# Designing a minibinder for RNA polymerase sigma-E factor

The target is RNA polymerase sigma-E factor, a bacterial protein that directs RNA polymerase to particular promoters.

Target sequence, possibly covering only part of the protein: MSRREREFTAYVAERQVWLRRVAYLLCGDWHRADDLVQATVTQLFVKWRQARAADNVDAYVRTMLVRVYLGEQRGGWMARVRVTADVPDGAVGARDVEAAIDVRAALGAVPPRQRAALVLRYYCDLTNEQAAEVLGCSAGTVKSQTSRGLVALRRAMAVEA

The site is mostly helical, with nonpolar and aromatic residues such as L25, V103, Y122, Y123 and L153 alongside the charged R21, R104 and D125.

Starting binder, 71 residues: MSEERKEFTEEELEIVKRALRRVASGDTGDEEEREELMRDLSRIQDKYKDDPEDPMEAVELVLFLKVSLSQ

Structure prediction before any mutation:
Amino acid sequence: MSRREREFTAYVAERQVWLRRVAYLLCGDWHRADDLVQATVTQLFVKWRQARAADNVDAYVRTMLVRVYLGEQRGGWMARVRVTADVPDGAVGARDVEAAIDVRAALGAVPPRQRAALVLRYYCDLTNEQAAEVLGCSAGTVKSQTSRGLVALRRAMAVEA
Amino acid sequence: MSEERKEFTEEELEIVKRALRRVASGDTGDEEEREELMRDLSRIQDKYKDDPEDPMEAVELVLFLKVSLSQ
Repeated sequence: MSRREREFTAYVAERQVWLRRVAYLLCGDWHRADDLVQATVTQLFVKWRQARAADNVDAYVRTMLVRVYLGEQRGGWMARVRVTADVPDGAVGARDVEAAIDVRAALGAVPPRQRAALVLRYYCDLTNEQAAEVLGCSAGTVKSQTSRGLVALRRAMAVEA
Repeated sequence: MSEERKEFTEEELEIVKRALRRVASGDTGDEEEREELMRDLSRIQDKYKDDPEDPMEAVELVLFLKVSLSQ
């Protein structure tokens, strides 16, 4: 294994938790999130020289993850790869929090670009300008996408209030 | 949530409950209180970003609250 391959493997290992979490917030389930991470890591390996030369490697990788996600929503390989894992979930419900809010379903109701904008702005703590670079649009578009995403999210939460 | 409440301490749970009530009421309320809630939620979020456990219900809830209070 080359020095470059060792550096790449170490980078991915250190960021795996973070990558999986961003992917999960985008995809809404762990199987799709893991498929997204796998696709991103595969592409990152091909582009590792450019990625490691970037001023901010984490920003480069985050951009790649989000763009792979959005490309997949337009009919990419993820739509053709269905993984239905029979993972037994213990059916243990929480009973002591007033939040009987189905947040995961509500996030799933937000269209993909708007959801990506919300995740970038409020999970990744990016500015409108920084999120605009990731999404390939203007800062004004990010602002409108986050505003629409919030409306969609609130609408989904109000259904069972 | 499961019967095991690993995601939130009691103080964190109170912050989440206050944020939920504010979001649910639609009340604009005190702007300083909203800003304090946003800071507290960001602190909770930062705590979970490096946690190797997968408390994703908590992560999703905090994200929802931050988004909802951002307006």

The binder meets this site with helix 2, helix 3 and the loop between them. All structures and outcomes here reflect a computed picture of the interface, not a laboratory measurement. Mutations always refer to the binder, and each round is built on and compared with the best design so far.

## Round 1

Problem. In helix 3, E60 rests against target R104 and L107, and L63 against target L25, Y122 and Y123. Loop residue E3 has no lasting contact. What does E3S+E60Y+L63Y do?

Solution. The predicted loss is large. No reliable binding arrangement emerges, perhaps because two bulky rings with polar tips fit this largely nonpolar patch poorly.

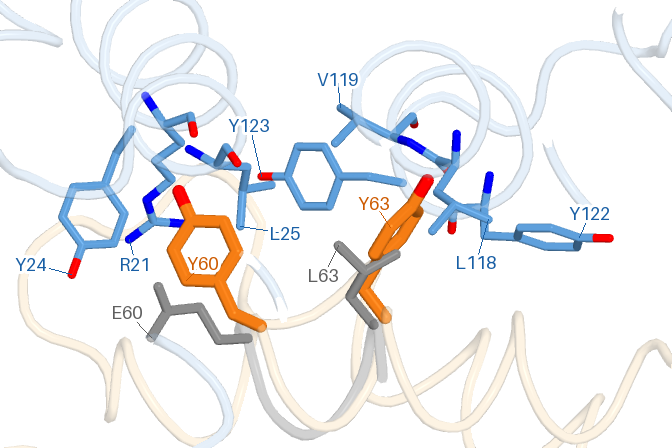
E60Y+L63Y overlaid on the earlier pose near target L25, Y122 and Y123, with old side chains gray, new ones orange and target residues blue. In every panel, a dashed line is a polar contact in that particular model; the text counts only contacts that most of the models share.

## Round 2

Problem. The backbone of loop residue D51 hydrogen-bonds to target R21, and terminal Q71 touches target L150. How does D51Y+Q71R fare?

Solution. The calculation strongly disfavors it and cannot place the binder with confidence. Repulsion between the new arginine and target R154 is one possible cause.

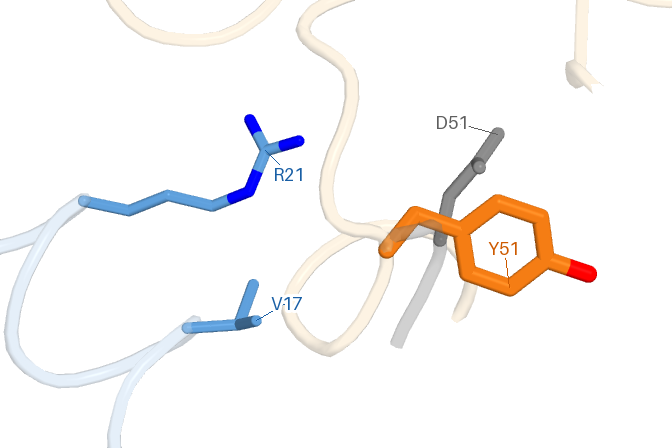
D51Y near target V17 and R21.

## Round 3

Problem. Loop residue D50 grazes target R21, to which D51 bonds through its backbone. What follows from removing both negative charges with D50H+D51N?

Solution. The pair is predicted to be tolerated, with no real change, and is not kept. H50 has no stable contact, while N51 retains the bond, which evidently needs no acidic side chain.

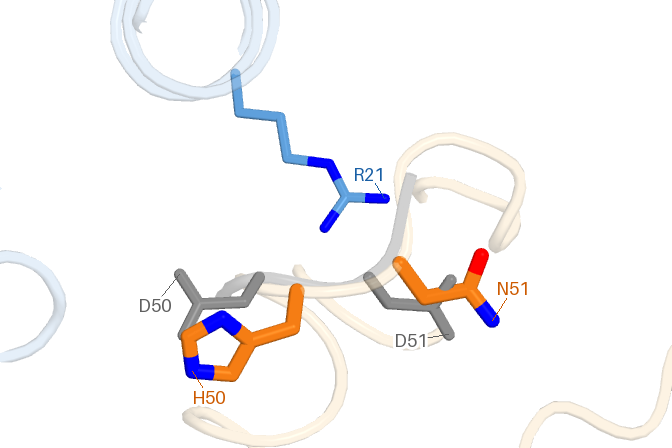
D50H+D51N beside target R21.

## Round 4

Problem. K49 in helix 2 lies against target Y123 and bonds to its backbone. S68 in helix 3 brushes target L150 and R154, and L13 in helix 1 has no regular partner. What is the effect of L13K+K49R+S68K?

Solution. This variant is expected to be a much weaker binder, and its placement is uncertain. A charge replacing L13 might destabilize the binder's own fold, though the other mutations could also contribute.

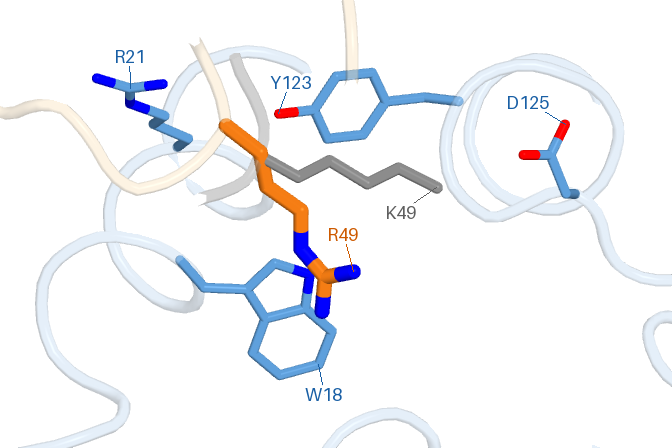
K49R near target W18, R21, Y123 and D125.

## Round 5

Problem. In helix 3, E60 meets target R104 and L107, and L61 skims target V103. Loop residue S2 has no steady partner. What happens with S2F+E60R+L61Q?

Solution. The set is computed to be highly unfavorable, leaving no dependable pose. R60 would put a positive charge beside target R104, a plausible source of repulsion.

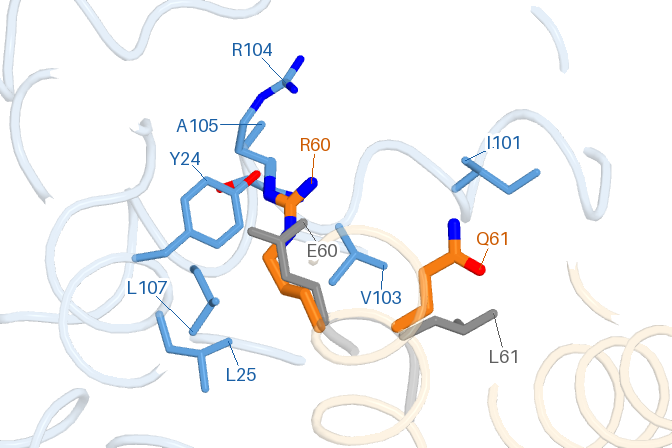
E60R+L61Q near target V103, R104 and L107.

## Round 6

Problem. M56 in helix 3 nestles among target R21, Y24, L25 and W30, while loop residue P55 just reaches target R21. How does P55I+M56R compare?

Solution. It is predicted to be very damaging. The complex is no longer well defined, possibly because arginine suits this partly nonpolar, already positive pocket badly, or because the loop loses proline's rigidity.

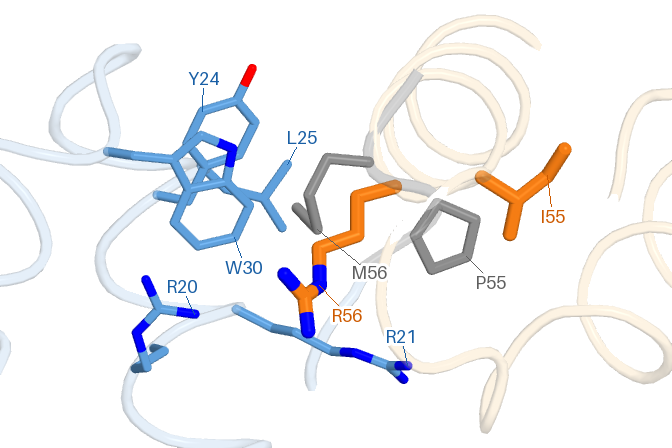
P55I+M56R by target R21, Y24, L25 and W30.

## Round 7

Problem. Along helix 3, L61 grazes target V103, V67 contacts target L118, Y122, L150 and L153, and S70 touches and hydrogen-bonds to target Y122. What comes of L61M+V67I+S70W?

Solution. A large predicted loss follows, with no trustworthy pose. The larger side chains at 67 and 70 may crowd target Y122.

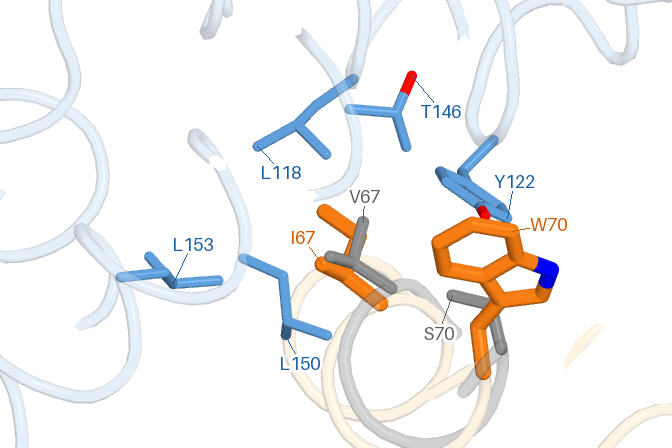
V67I+S70W near target L118, Y122, L150 and L153.

## Round 8

Problem. Loop residue D54 lightly touches target R21 and W30, and E60 in helix 3 lies on target R104 and L107. What does D54Y+E60M do?

Solution. The calculation strongly favors the pair, and this becomes the best design so far. M60 packs against target L25, V103 and R104, and the Y54 backbone bonds to target R21. Elsewhere, binder S42 gains a bond to target D125 and binder K49 reaches target W18, while Q71 leaves target L150.

Flexible, nonpolar methionine plausibly fits this patch better than glutamate, arginine or tyrosine, though its contribution cannot be separated from that of D54Y.

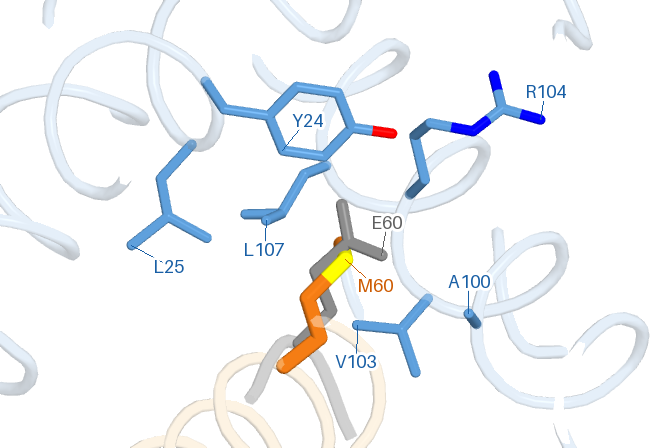
E60M among target L25, V103, R104 and L107.

## Round 9

Problem. Y48 in helix 2 and S68 in helix 3 bond through their backbones to target R21 and R154, respectively. L63 contacts target L25, Y122 and Y123. How does Y48I+L63F+S68Q fare?

Solution. The set is predicted to be advantageous and is carried forward into the best design so far. F63 keeps leucine's partners and adds target L107, L118 and V119. Both backbone bonds persist, and Q68 adds a side-chain bond to target R154. Binder K49 regains target Y123, while S42 loses its bond to target D125.

A better-filled hydrophobic pocket and the added hydrogen bonds probably share the credit.

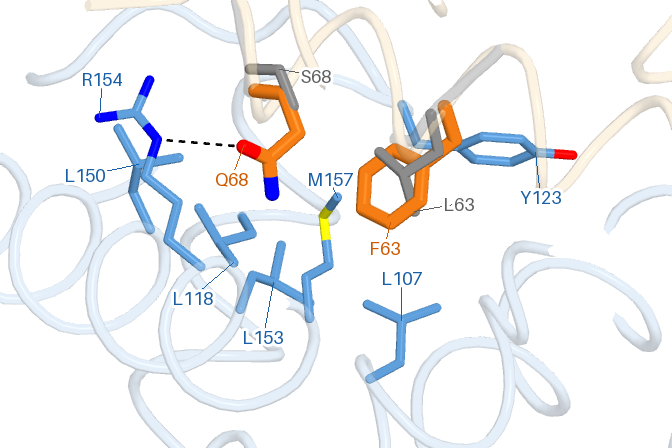
L63F+S68Q with target L107, L118, Y123 and R154.

## Round 10

Problem. K49 in helix 2 hydrogen-bonds to target R21 and Y123 and forms a salt bridge with target D125. F64 in helix 3 covers target V103, L153 and M157. What is the effect of K49W+F64K?

Solution. A much weaker binder is expected. W49 lies on target W18 and Y123 but loses lysine's side-chain bond and salt bridge. K64 pairs with target D102 but leaves target L153. The new salt bridge probably cannot repay those losses and the cost of placing a charge on a nonpolar surface.

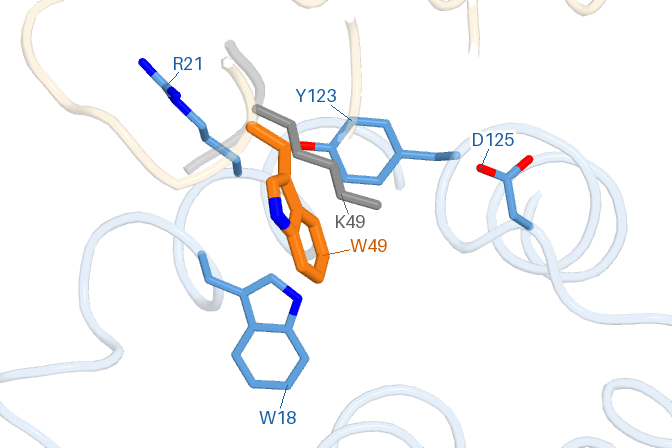
K49W near target W18, R21, Y123 and D125.

## Round 11

Problem. Loop residue D50 brushes target V17, W18 and R21. In helix 3, F64 sits on target V103, L153 and M157, and S70 on target Y122. What happens with D50F+F64Y+S70T?

Solution. The combination is computed to be very unfavorable. Y64 and T70 keep the same partners and F50 settles against target W18, so the contacts do not explain the result. Burying the Y64 hydroxyl may carry a cost.

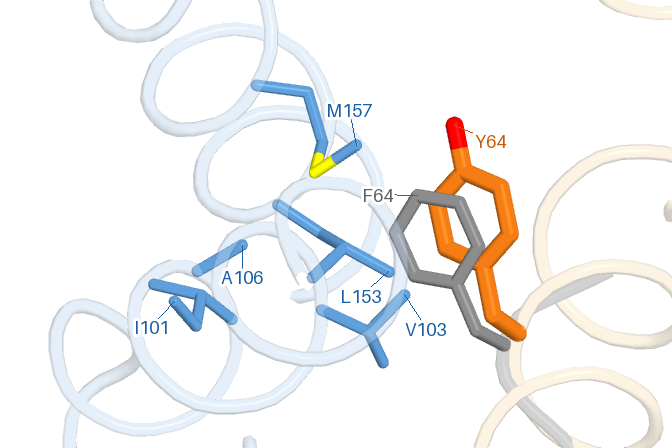
F64Y against target V103, L153 and M157.

## Round 12

Problem. V23 in helix 1 grazes target M157, and M56 in helix 3 sits among target R21, Y24, L25 and W30. How does V23I+M56W compare?

Solution. It brings a predicted loss, though a milder one than the earlier losses. I23 has no lasting contact, and W56 keeps methionine's partners. The contacts show no clear cause, but a rigid ring may adapt to the pocket less well.

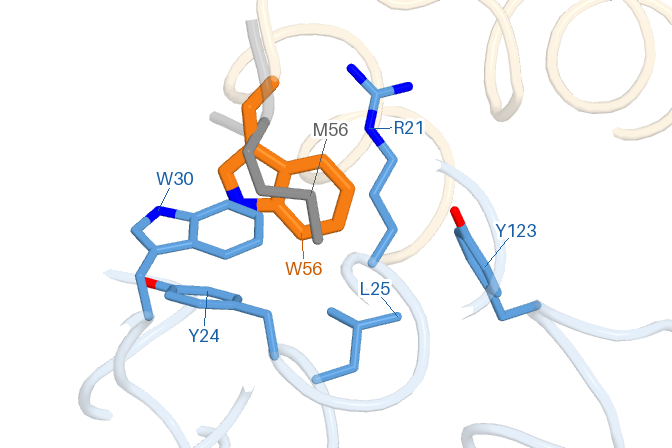
M56W among target R21, Y24, L25 and W30.

## Round 13

Problem. In helix 3, V59 touches target Y123, and F63 fills the pocket of target L25, L107, L118, V119, Y122 and Y123. What follows from V59N+F63M?

Solution. The pair is heavily disfavored by the calculation. N59 still meets target Y123, but M63 loses target L107 and Y122, and binder Q45 and K49 lose their bonds to the target backbone. An underfilled pocket with a polar neighbor is a likely explanation.

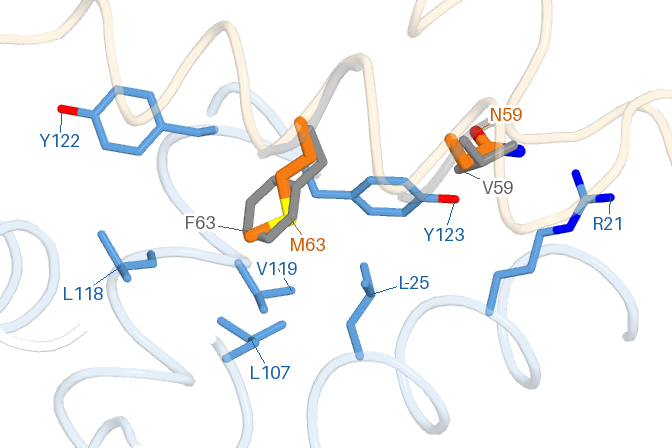
V59N+F63M near target L25, L107, Y122 and Y123.

## Round 14

Problem. V67 in helix 3 presses against target L118, Y122 and L153, while terminal Q71 skims target L150 and R154. What does V67H+Q71D do?

Solution. It is predicted to be severely damaging, and the binder has no convincing placement. Histidine may be too large and polar for valine's niche. A size limit would also fit the variant carrying isoleucine here.

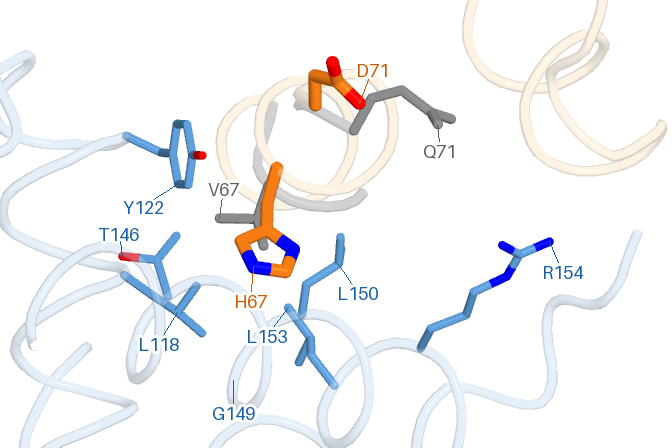
V67H+Q71D by target L118, Y122, L153 and R154.

## Round 15

Problem. In helix 1, L20 and V23 lightly touch target I101 and M157, respectively. F63 in helix 3 occupies the pocket around target L118, V119 and Y123. What comes of L20P+V23E+F63Y?

Solution. The result is a large predicted loss. Y63 keeps the pocket contacts and bonds to the backbone of target V119, and E23 forms a salt bridge with target R154. However, binder Q68 loses its side-chain bond to that arginine, and binder M60 leaves target L25. Proline may disrupt helix 1, and burying the hydroxyl may cost more than its bond returns.

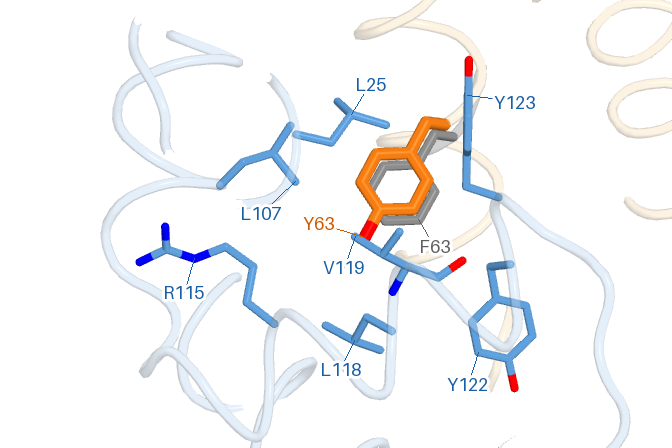
F63Y among target L25, L118, V119, Y122 and Y123.

## Round 16

Problem. The backbone of loop residue D51 bonds to target R21. In helix 3, F64 covers target V103, L153 and M157, while K66 bonds to the backbone of target Y122 and pairs with target D125. How does D51R+F64L+K66H fare?

Solution. This design is expected to be a far weaker binder. R51 and L64 keep their predecessors' partners, and H66 holds on to target Y122 but lacks the salt bridge. That missing charge pair and leucine's smaller surface could both matter.

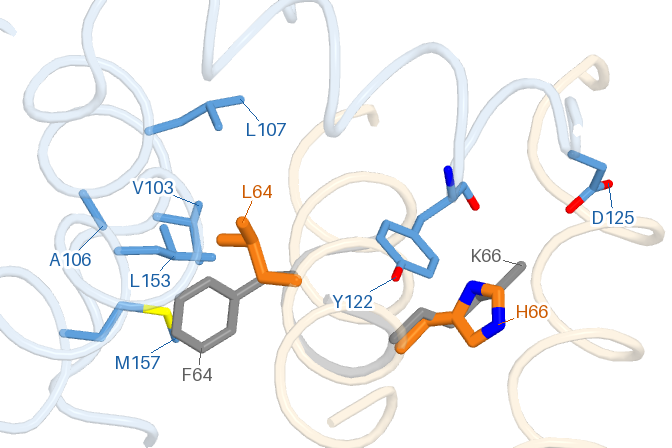
F64L+K66H near target V103, Y122, D125, L153 and M157.

## The final design

The best design overall comes from round 9. It carries Y48I+D54Y+E60M+L63F+S68Q, has a confidently modelled interface and is expected to be a much stronger binder than the start.

Final sequence: MSEERKEFTEEELEIVKRALRRVASGDTGDEEEREELMRDLSRIQDKIKDDPEYPMEAVMLVFFLKVQLSQ

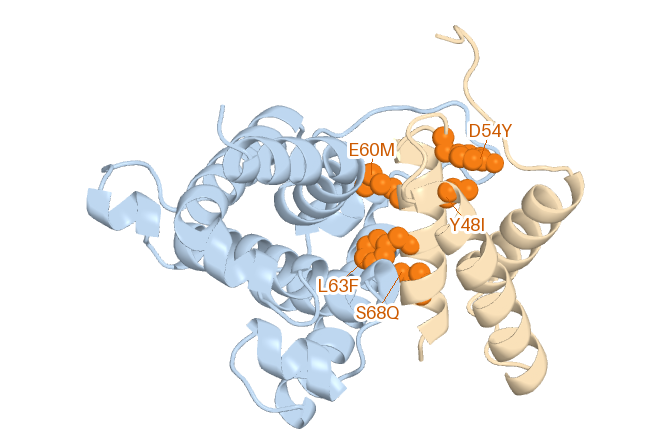
The final complex, with the target pale blue, the binder pale orange and side chains that differ from the start as orange spheres.

## What this target wants

Every round combines mutations, so preferences at single positions are inferences. The predictions favor a nonpolar face on binder helix 3. It has flexible methionines at 56 and 60 near target Y24 and L25, phenylalanine at 63 reaching target L107, L118 and V119, phenylalanine at 64 over target V103, L153 and M157, and compact valines at 59 and 67.

Around that face, they favor lysines at 49 and 66 paired with target D125, and glutamine at 68 bonded to target R154. Binder Q45, K49 and K66 bond to the target backbone at Y122 and Y123. Target R21 is held by the binder's backbone at 48, 49, 51 and 54, where some side-chain variation is tolerated.

The predictions disfavor variants that put charges or polar groups on the nonpolar face, shrink its phenylalanines, enlarge positions 56, 67 or 70, replace either lysine, or put proline into helix 1. They reward fit and matching chemistry more consistently than added contacts alone.